Biochemist: The target is the alpha subunit of phenylalanyl-tRNA synthetase from Flavobacteriaceae, possibly just one domain of it, and the binder is a nanobody, numbered sequentially along its chain.

Target: MRKDIDIPEVTDVHIAIVREWNTEYEWFDWYAYVINERKLPIEMVMVVSKGSDGQRKTATMRHAFPVVGPRDSQKVELIQAEVLEFDNQFDLSFFCEGKLYDKSFRFPKGSVTEKTIGKLPLLEAKGAMAQ

Starting nanobody: QVQLQESGGGLVQAGGSLRLSCAASGSLSSYPRAGWYRQAPGKEREFVATISRRGSTYYADSVKGRFTISRDNAKNTVYLQMNSLKPEDTAVYYCAVASYDDGRNRYTKRYWGQGTQVTVSS

A model of the two together, with the target as the first chain:
Amino acid sequence: MRKDIDIPEVTDVHIAIVREWNTEYEWFDWYAYVINERKLPIEMVMVVSKGSDGQRKTATMRHAFPVVGPRDSQKVELIQAEVLEFDNQFDLSFFCEGKLYDKSFRFPKGSVTEKTIGKLPLLEAKGAMAQ
Amino acid sequence: QVQLQESGGGLVQAGGSLRLSCAASGSLSSYPRAGWYRQAPGKEREFVATISRRGSTYYADSVKGRFTISRDNAKNTVYLQMNSLKPEDTAVYYCAVASYDDGRNRYTKRYWGQGTQVTVSS
């Protein structure tokens, strides 16, 4: 075990909620993505998502990805429109160059709408970056 | 399994209005997404409008500002109000809903109605 001083700051890796055409169902849906703007791959990526409105909670979802390549992105999960009415938190961890990184990303309730989305790095679709 | 029945189609002059209805055989509130699609002769089916369970809507650019989708969960019905109709709106209009698995956080199946013909004459 290393002491907590070995937890470096997360830079150039983001969580976004993206409006994307669902080709199977032929409508737009919202998806969570990991966006890796680093020039190196990130490895052993774990995303844990949960939402709350103070009383109710969404199911905790856990997603693992062996690698997200340099300057690339990874779709994580579908986010139903009703879930955007919750405060949503995504806990991200990954390794890069043998170092462990982790960070919590948040989307306040009501912060992700058709009117609030914009351009994202590395993606053609529009969305919102986590805070 | 839900069954969907569209109604309200017909012949209308350009500039006119029609209101389509889609009656669901079961509880519409069980389906987080509902939508309208259309297929013109010789063309592929295309998206028209969707509505979420809580009422968030999205429209194809070609109908935005002229069409309004709505849903009434108490009546188990989805509506499409079509105003300022144009000849290019002529198509068979289909209603669809999708079931959802909350535990797996994904859609599982999409159900279609039989369609209703809308014909807009110039």
């Amino acid at each position: 075990m290393r002491k907590d001083i070995d937890i470096p700051e997360v830079t150039d890796v983001h969580i976004a909620i993206v409006r994307e055409w669902n080709t199977e169902y032929e409508w737009f849906d919202w998806y969570a993505y990991v966006i890796n703007e680093r020039k190196l791959p990130i490895e052993m990526v774990m995303v844990v998502s949960k939402g709350s409105d103070g009383q109710r909670k969404t199911a905790t979802m856990r997603h693992a990805f062996p690698v997200v390549g340099p300057r690339d992105s990874q779709k994580v999960e579908l986010i139903q429109a009703e879930v955007l009415e919750f405060d949503n938190q995504f806990d991200l961890s990954f390794f890069c160059e043998g170092k462990l990184y982790d960070k919590s990303f948040r989307f306040p309730k009501g912060s992700v709408t058709e009117k609030t989305i914009g351009k994202l790095p590395l993606l053609e679709a529009k969305g919102a970056m986590a805070q | 399994q839900v069954q969907l029945q569209e109604s309200g189609g017909g012949l209308v002059q350009a500039g006119g209005s029609l209101r389509l209805s889609c009656a669901a055989s079961g509880s519409l509130s069980s389906y987080p997404r509902a939508g309208w699609y259309r297929q013109a002769p010789g063309k592929e089916r295309e998206f028209v409008a969707t509505i979420s369970r809580r009422g968030s809507t999205y429209y194809a650019d070609s109908v935005k500002g002229r069409f309004t989708i709505s849903r009434d969960n108490a009546k188990n019905t989805v509506y499409l109000q079509m105003n300022s109709l144009k000849p290019e709106d002529t198509a068979v209009y289909y209603c669809a809903v999708a079931s959802y698995d909350d535990g797996r956080n994904r859609y599982t199946k999409r159900y279609w109605g039989q369609g209703t013909q809308v014909t807009v004459s110039s």

What is the site like?

Structural biologist: It centers on the target's strands and an adjoining loop, where aromatic W21, Y25, W27 and F28 mix with acidic E24, E26 and D29. The target's E77, L78, Q80 and helical E82 extend it. All structures and binding changes here are computed, and none is confirmed by experiment.

Biochemist: What happens with A98Y and T108Y in the binder's CDR3?

Structural biologist: A98 rests against the target's Y25 and W27, while T108 only grazes Y25. Computed binding goes down sharply, and the mutant has no reliable placement. A tyrosine may not fit where alanine sits, but the mutations are not separated.

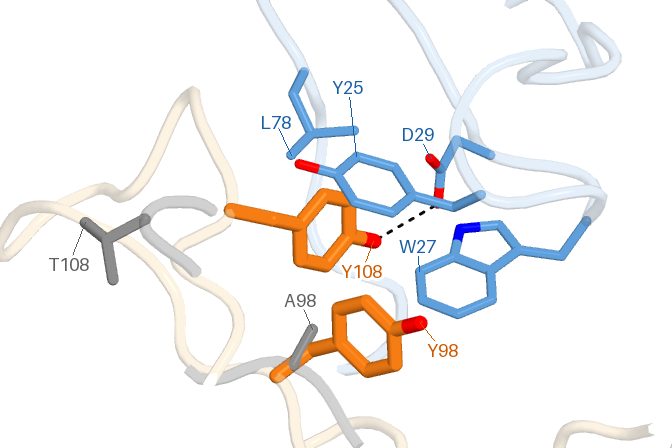
A98Y and T108Y, with old side chains gray, new ones orange, and target Y25, W27, D29 and L78 blue. Throughout, dashed lines are the polar contacts of just the one model drawn; the description keeps to bonds found in a majority of the models.

Biochemist: And Y100R, in the same loop?

Structural biologist: Y100 lies against the target's L78 and Q80. This mutant scores far below the incumbent, still the starting design. Its pose is uncertain, but a charged side chain is probably a poor partner for leucine.

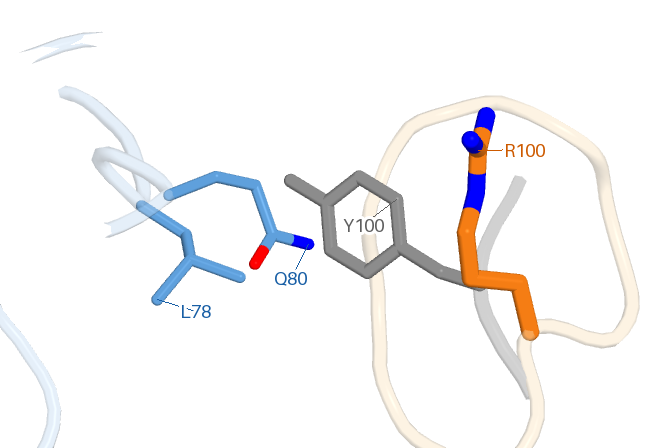
Y100R beside target L78 and Q80.

Biochemist: What about R104G, also in CDR3?

Structural biologist: R104 makes no lasting contact with the target. Predicted binding is greatly reduced, with no dependable pose. The contacts don't explain this; glycine may loosen the loop.

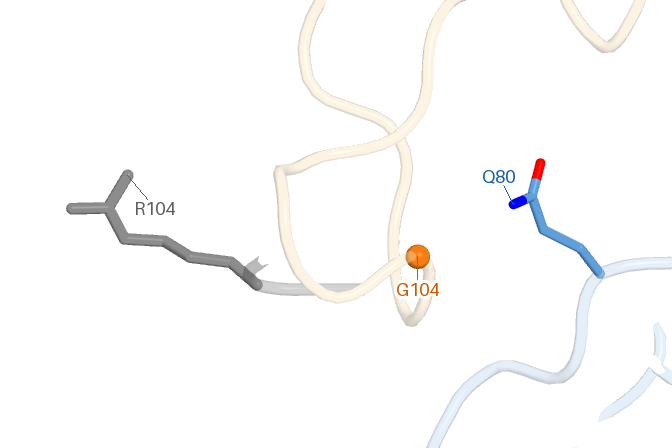
R104G laid onto the earlier design's pose, near target Q80.

Biochemist: Suppose S52P in CDR2 comes with Y100E?

Structural biologist: S52 just brushes the target's A81, and Y100 covers its L78 and Q80. Computed binding goes down steeply, and no clear complex emerges. Proline could distort CDR2, or glutamate could be unwelcome at this acidic site.

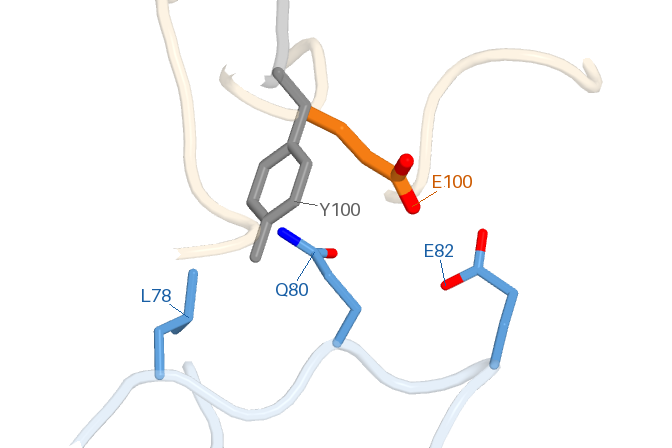
Y100E with target L78, Q80 and E82.

Biochemist: How does Y107W fare?

Structural biologist: Y107, in CDR3, contacts the target's Y25, W27, D29 and L78, and hydrogen-bonds to D29. Predicted binding is improved, so this mutant becomes the incumbent. Tryptophan keeps the D29 bond and the aromatic neighbors, and reaches Q80 in place of L78. Its broader ring probably fills the space better while still donating a hydrogen bond.

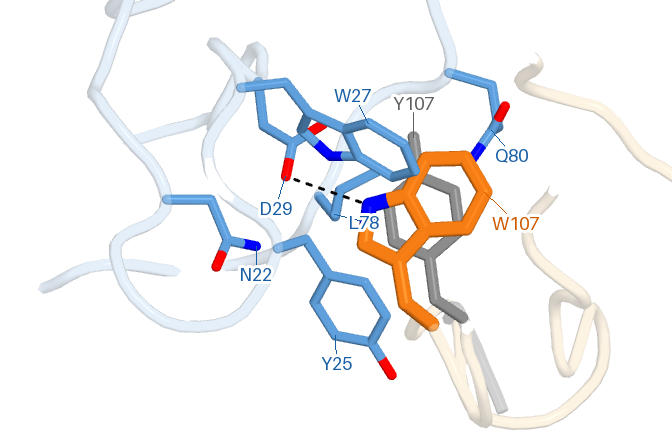
Y107W among target Y25, W27, D29, L78 and Q80.

Biochemist: With W107 in place, what does N105G do?

Structural biologist: N105, in CDR3, hydrogen-bonds to the target's E77 and the backbone of L78. The mutant scores far below the incumbent. Glycine hardly reaches L78, and the binder's T108 loses a backbone hydrogen bond to target Y25. Asparagine likely anchors the loop in a shape that supports its other contacts.

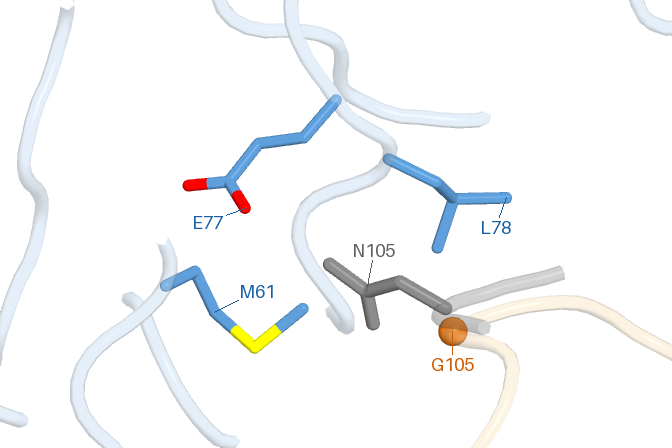
N105G near target M61, E77 and L78.

Biochemist: And Y100F?

Structural biologist: The tyrosine again meets target L78 and Q80. Predicted binding is essentially unchanged, and the incumbent stays. Phenylalanine keeps both partners, although binder N105 loses its bond to target E77 and binder W107 leaves target Q80. The hydroxyl appears dispensable.

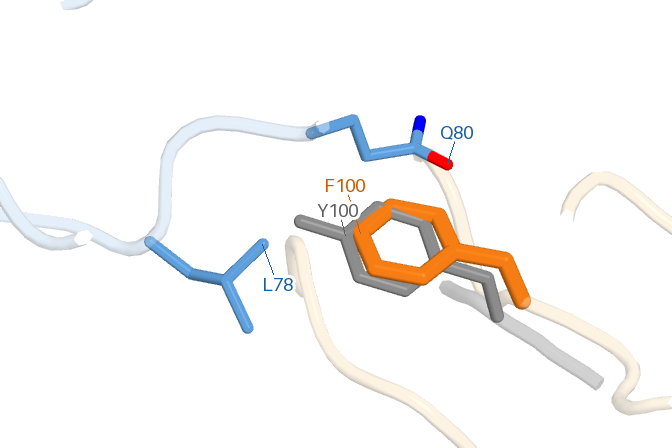
Y100F beside target L78 and Q80.

Biochemist: What about pairing Y100E with R110A?

Structural biologist: Y100 sits on target L78 and Q80. R110, in CDR3, leans on the target's Y25 and hydrogen-bonds to the backbone of E24 and Y25. Computed binding goes down heavily, leaving no trustworthy pose. Losing either the ring or the arginine's bonds could account for it.

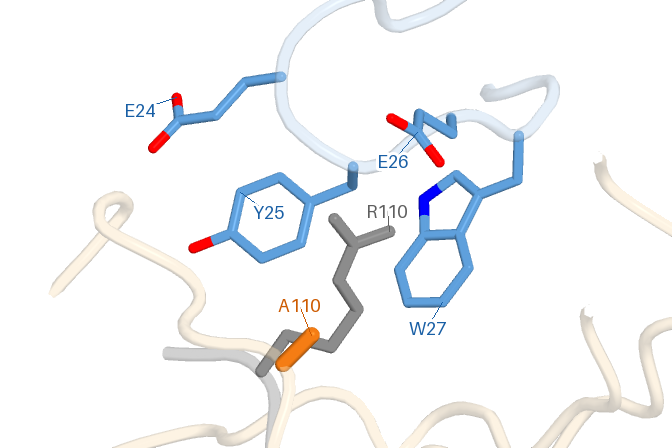
R110A laid onto the earlier design's pose, with target E24, Y25, E26 and W27.

Biochemist: And Y100T with R110K?

Structural biologist: These replace the same ring over target L78 and Q80 and the same arginine at target E24 and Y25. Predicted binding is strongly reduced, and the placement is unclear. Lysine keeps the charge but lacks arginine's flat hydrogen-bonding group, and threonine offers little packing surface. Either could matter.

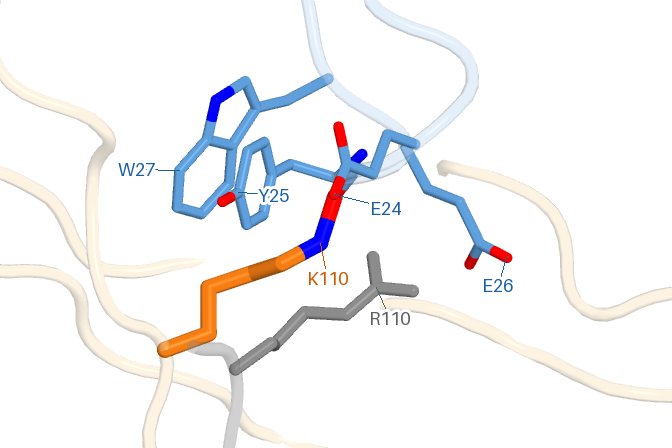
R110K near target E24, Y25, E26 and W27.

Biochemist: How about Y58H with A98F?

Structural biologist: Y58, in CDR2, touches the target's F28 and E114, and A98 touches its W27. The pair scores far below the incumbent, without a settled pose. Both mutants with a ring at binder position 98 fare badly, which suggests crowding, though neither isolates that mutation.

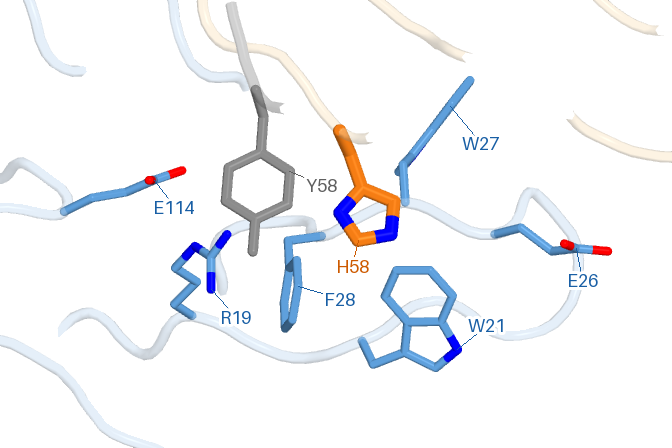
Y58H with target R19, W21, F28 and E114.

Biochemist: What does R33Y do in CDR1?

Structural biologist: R33 lies along the target's W27, hydrogen-bonds to the F28 backbone and forms a salt bridge with D29. Computed binding goes down a long way. The new contacts can't be assigned, but tyrosine cannot supply the positive charge that D29 probably favors.

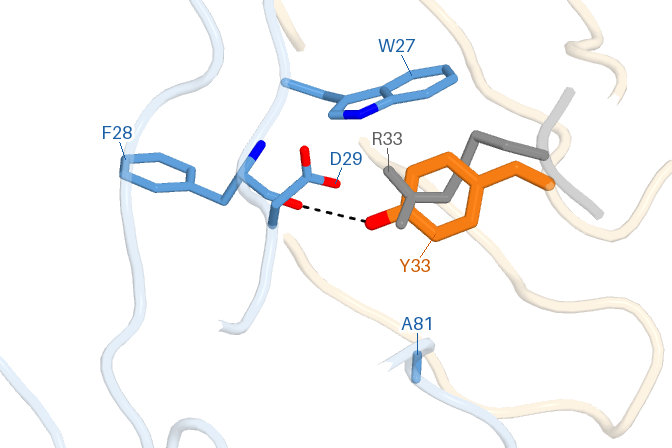
R33Y beside target W27, F28 and D29.

Biochemist: And R110V alone?

Structural biologist: The arginine holds the target backbone at E24 and Y25 and rests on Y25. Predicted binding is greatly reduced, with no convincing pose. Valine is short and has no side-chain donor, so that grip is presumably lost.

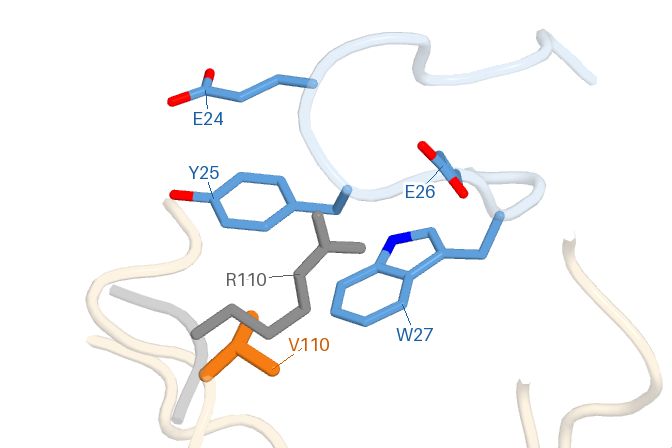
R110V near target E24, Y25, E26 and W27.

Biochemist: What about N105F?

Structural biologist: N105 bonds to target E77 and the L78 backbone. This mutant scores well below the incumbent and cannot be placed reliably. Since both glycine and phenylalanine are costly here, the position seems to need a compact, polar side chain.

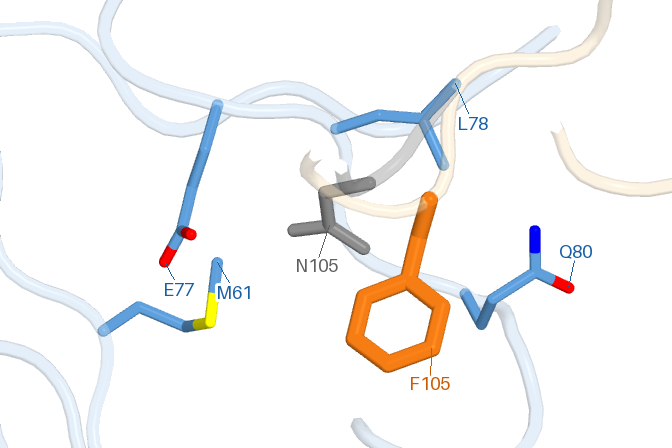
N105F laid onto the earlier design's pose, with target M61, E77, L78 and Q80.

Biochemist: How does R110Y compare?

Structural biologist: R110 offers both packing against target Y25 and bonds to that loop's backbone. Computed binding again goes down sharply, and the pose is unresolved. A ring might pack, but it apparently cannot replace arginine's reach, donors and charge beside an acidic loop.

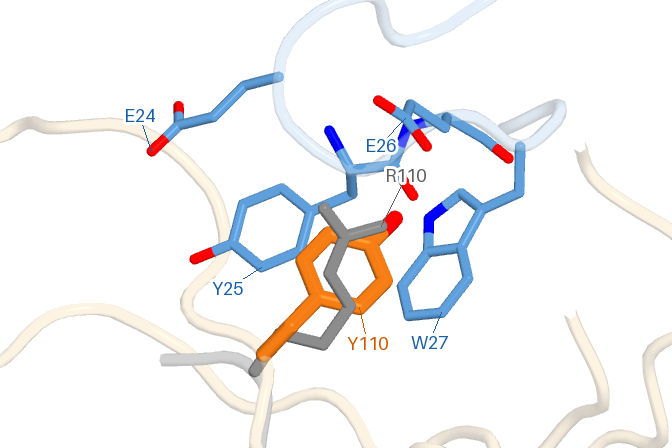
R110Y laid onto the earlier design's pose, with target E24, Y25, E26 and W27.

Biochemist: And next door, K109Y?

Structural biologist: K109 hydrogen-bonds to target Y25 through its own backbone. Predicted binding is reduced by a wide margin, with no firm placement. Tyrosine could make the same backbone bond, so the contacts leave this unexplained.

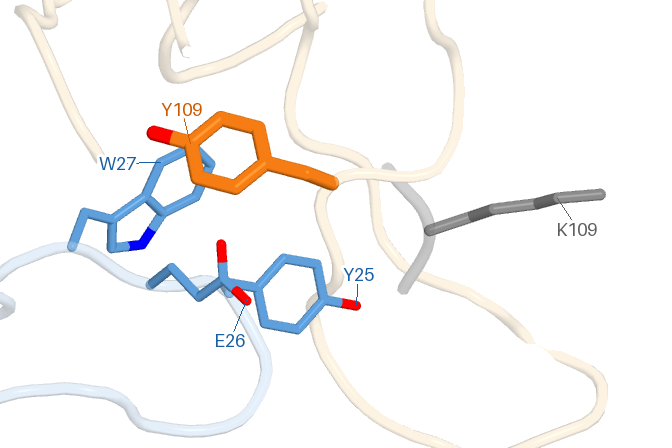
K109Y laid onto the earlier design's pose, near target Y25, E26 and W27.

Biochemist: What happens with Y100M?

Structural biologist: The tyrosine ring spans target L78 and Q80. The mutant scores below the incumbent. Methionine retains Q80 but loses L78, and the bond from binder N105 to target E77 disappears. Y100F loses that bond without penalty, so the missing leucine contact is the likelier cause.

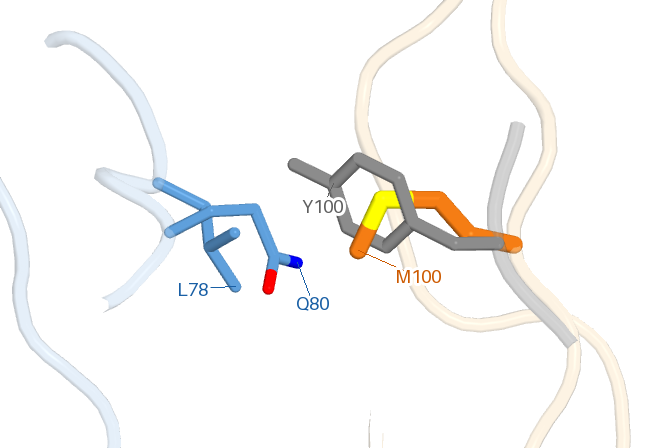
Y100M beside target L78 and Q80.

Biochemist: What about R33K together with Y58D?

Structural biologist: R33 engages target W27, F28 and D29, while Y58 lies against target F28 and E114. Computed binding goes up, and both mutations pass into the incumbent. K33 preserves the packing, backbone bond and salt bridge. D58 forms a salt bridge with target R19, though it sits near the like-charged E114.

In the binder's framework, F47 gains contact with target F28, and K64 pairs with target E114. Meanwhile binder W107 loses target Q80, and binder K109 loses its bond to target Y25. The new charge pairs plausibly outweigh those losses, but neither mutation can be credited alone.

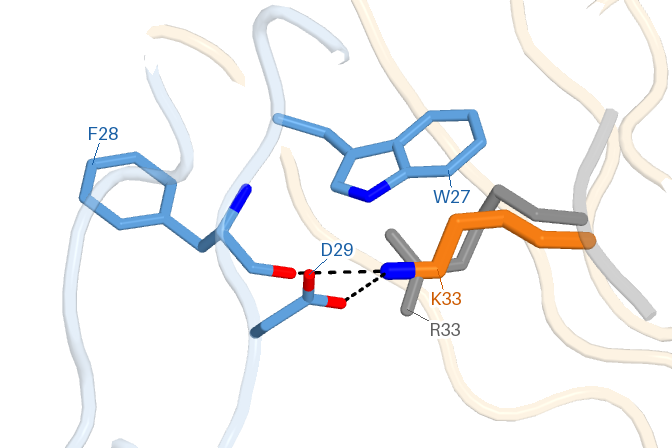
R33K with target W27, F28 and D29.

Biochemist: On that background, what do R54G and Y100F do?

Structural biologist: R54, in CDR2, contacts the target's E82 and forms a salt bridge with E85, but lies close to its positive R56. Y100 still meets target L78 and Q80. Predicted binding is improved, and both mutations are kept. G54 only skims E82, F100 retains the ring's contacts, and binder N105 now nestles against target L78. Relief of repulsion from R56 may help, but Y100F alone is neutral on a different background, so the contributions remain uncertain.

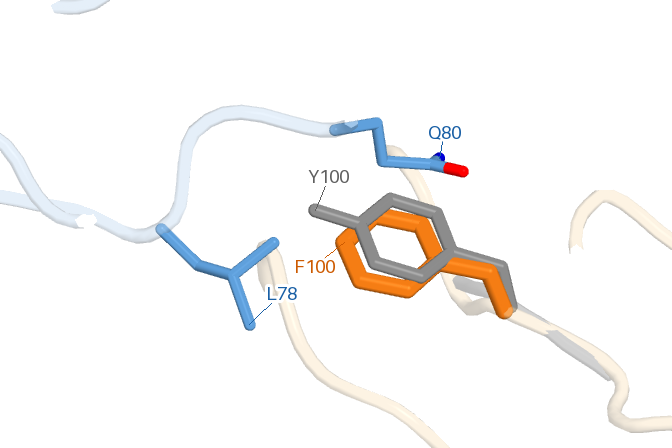
Y100F against target L78 and Q80.

Biochemist: Which design is best overall?

Structural biologist: The one carrying R33K, R54G, Y58D, Y100F and Y107W. It scores far above the start, and its interface is predicted with confidence.

Its sequence is: QVQLQESGGGLVQAGGSLRLSCAASGSLSSYPKAGWYRQAPGKEREFVATISRGGSTDYADSVKGRFTISRDNAKNTVYLQMNSLKPEDTAVYYCAVASFDDGRNRWTKRYWGQGTQVTVSS

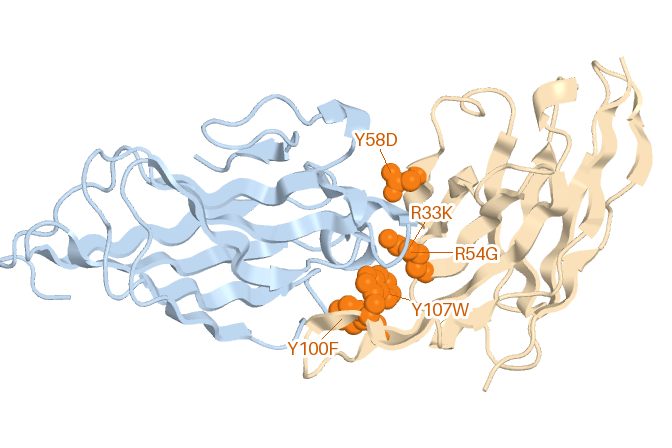
The whole final complex, with the target pale blue, the binder pale orange, and side chains that differ from the start as orange spheres.

Biochemist: So what does this target want from a binder?

Structural biologist: The predictions favor aromatic packing surrounded by well-placed polar groups. In the binder's CDR3, that means tryptophan at 107 against target Y25, W27 and D29, and phenylalanine or tyrosine at 100 over target L78 and Q80. Asparagine at 105 holds the backbone of target L78, and arginine at 110 holds that of target Y25 while pairing with E26.

They also favor matched charges: lysine or arginine at binder position 33 for target D29 and, less certainly, aspartate at 58 for target R19. The binder's R45, R53 and K64 pair with target E26, E82 and E114 respectively, while its Y37 and F47 add framework contacts, though none of these is varied.

The predictions argue against replacing the ring at binder position 100, removing the charge at 33, or substituting N105 or R110, and tentatively against bulk at 98. The binder's R104 and K109 also deserve caution, since a CDR3 side chain can matter without visibly gripping the target.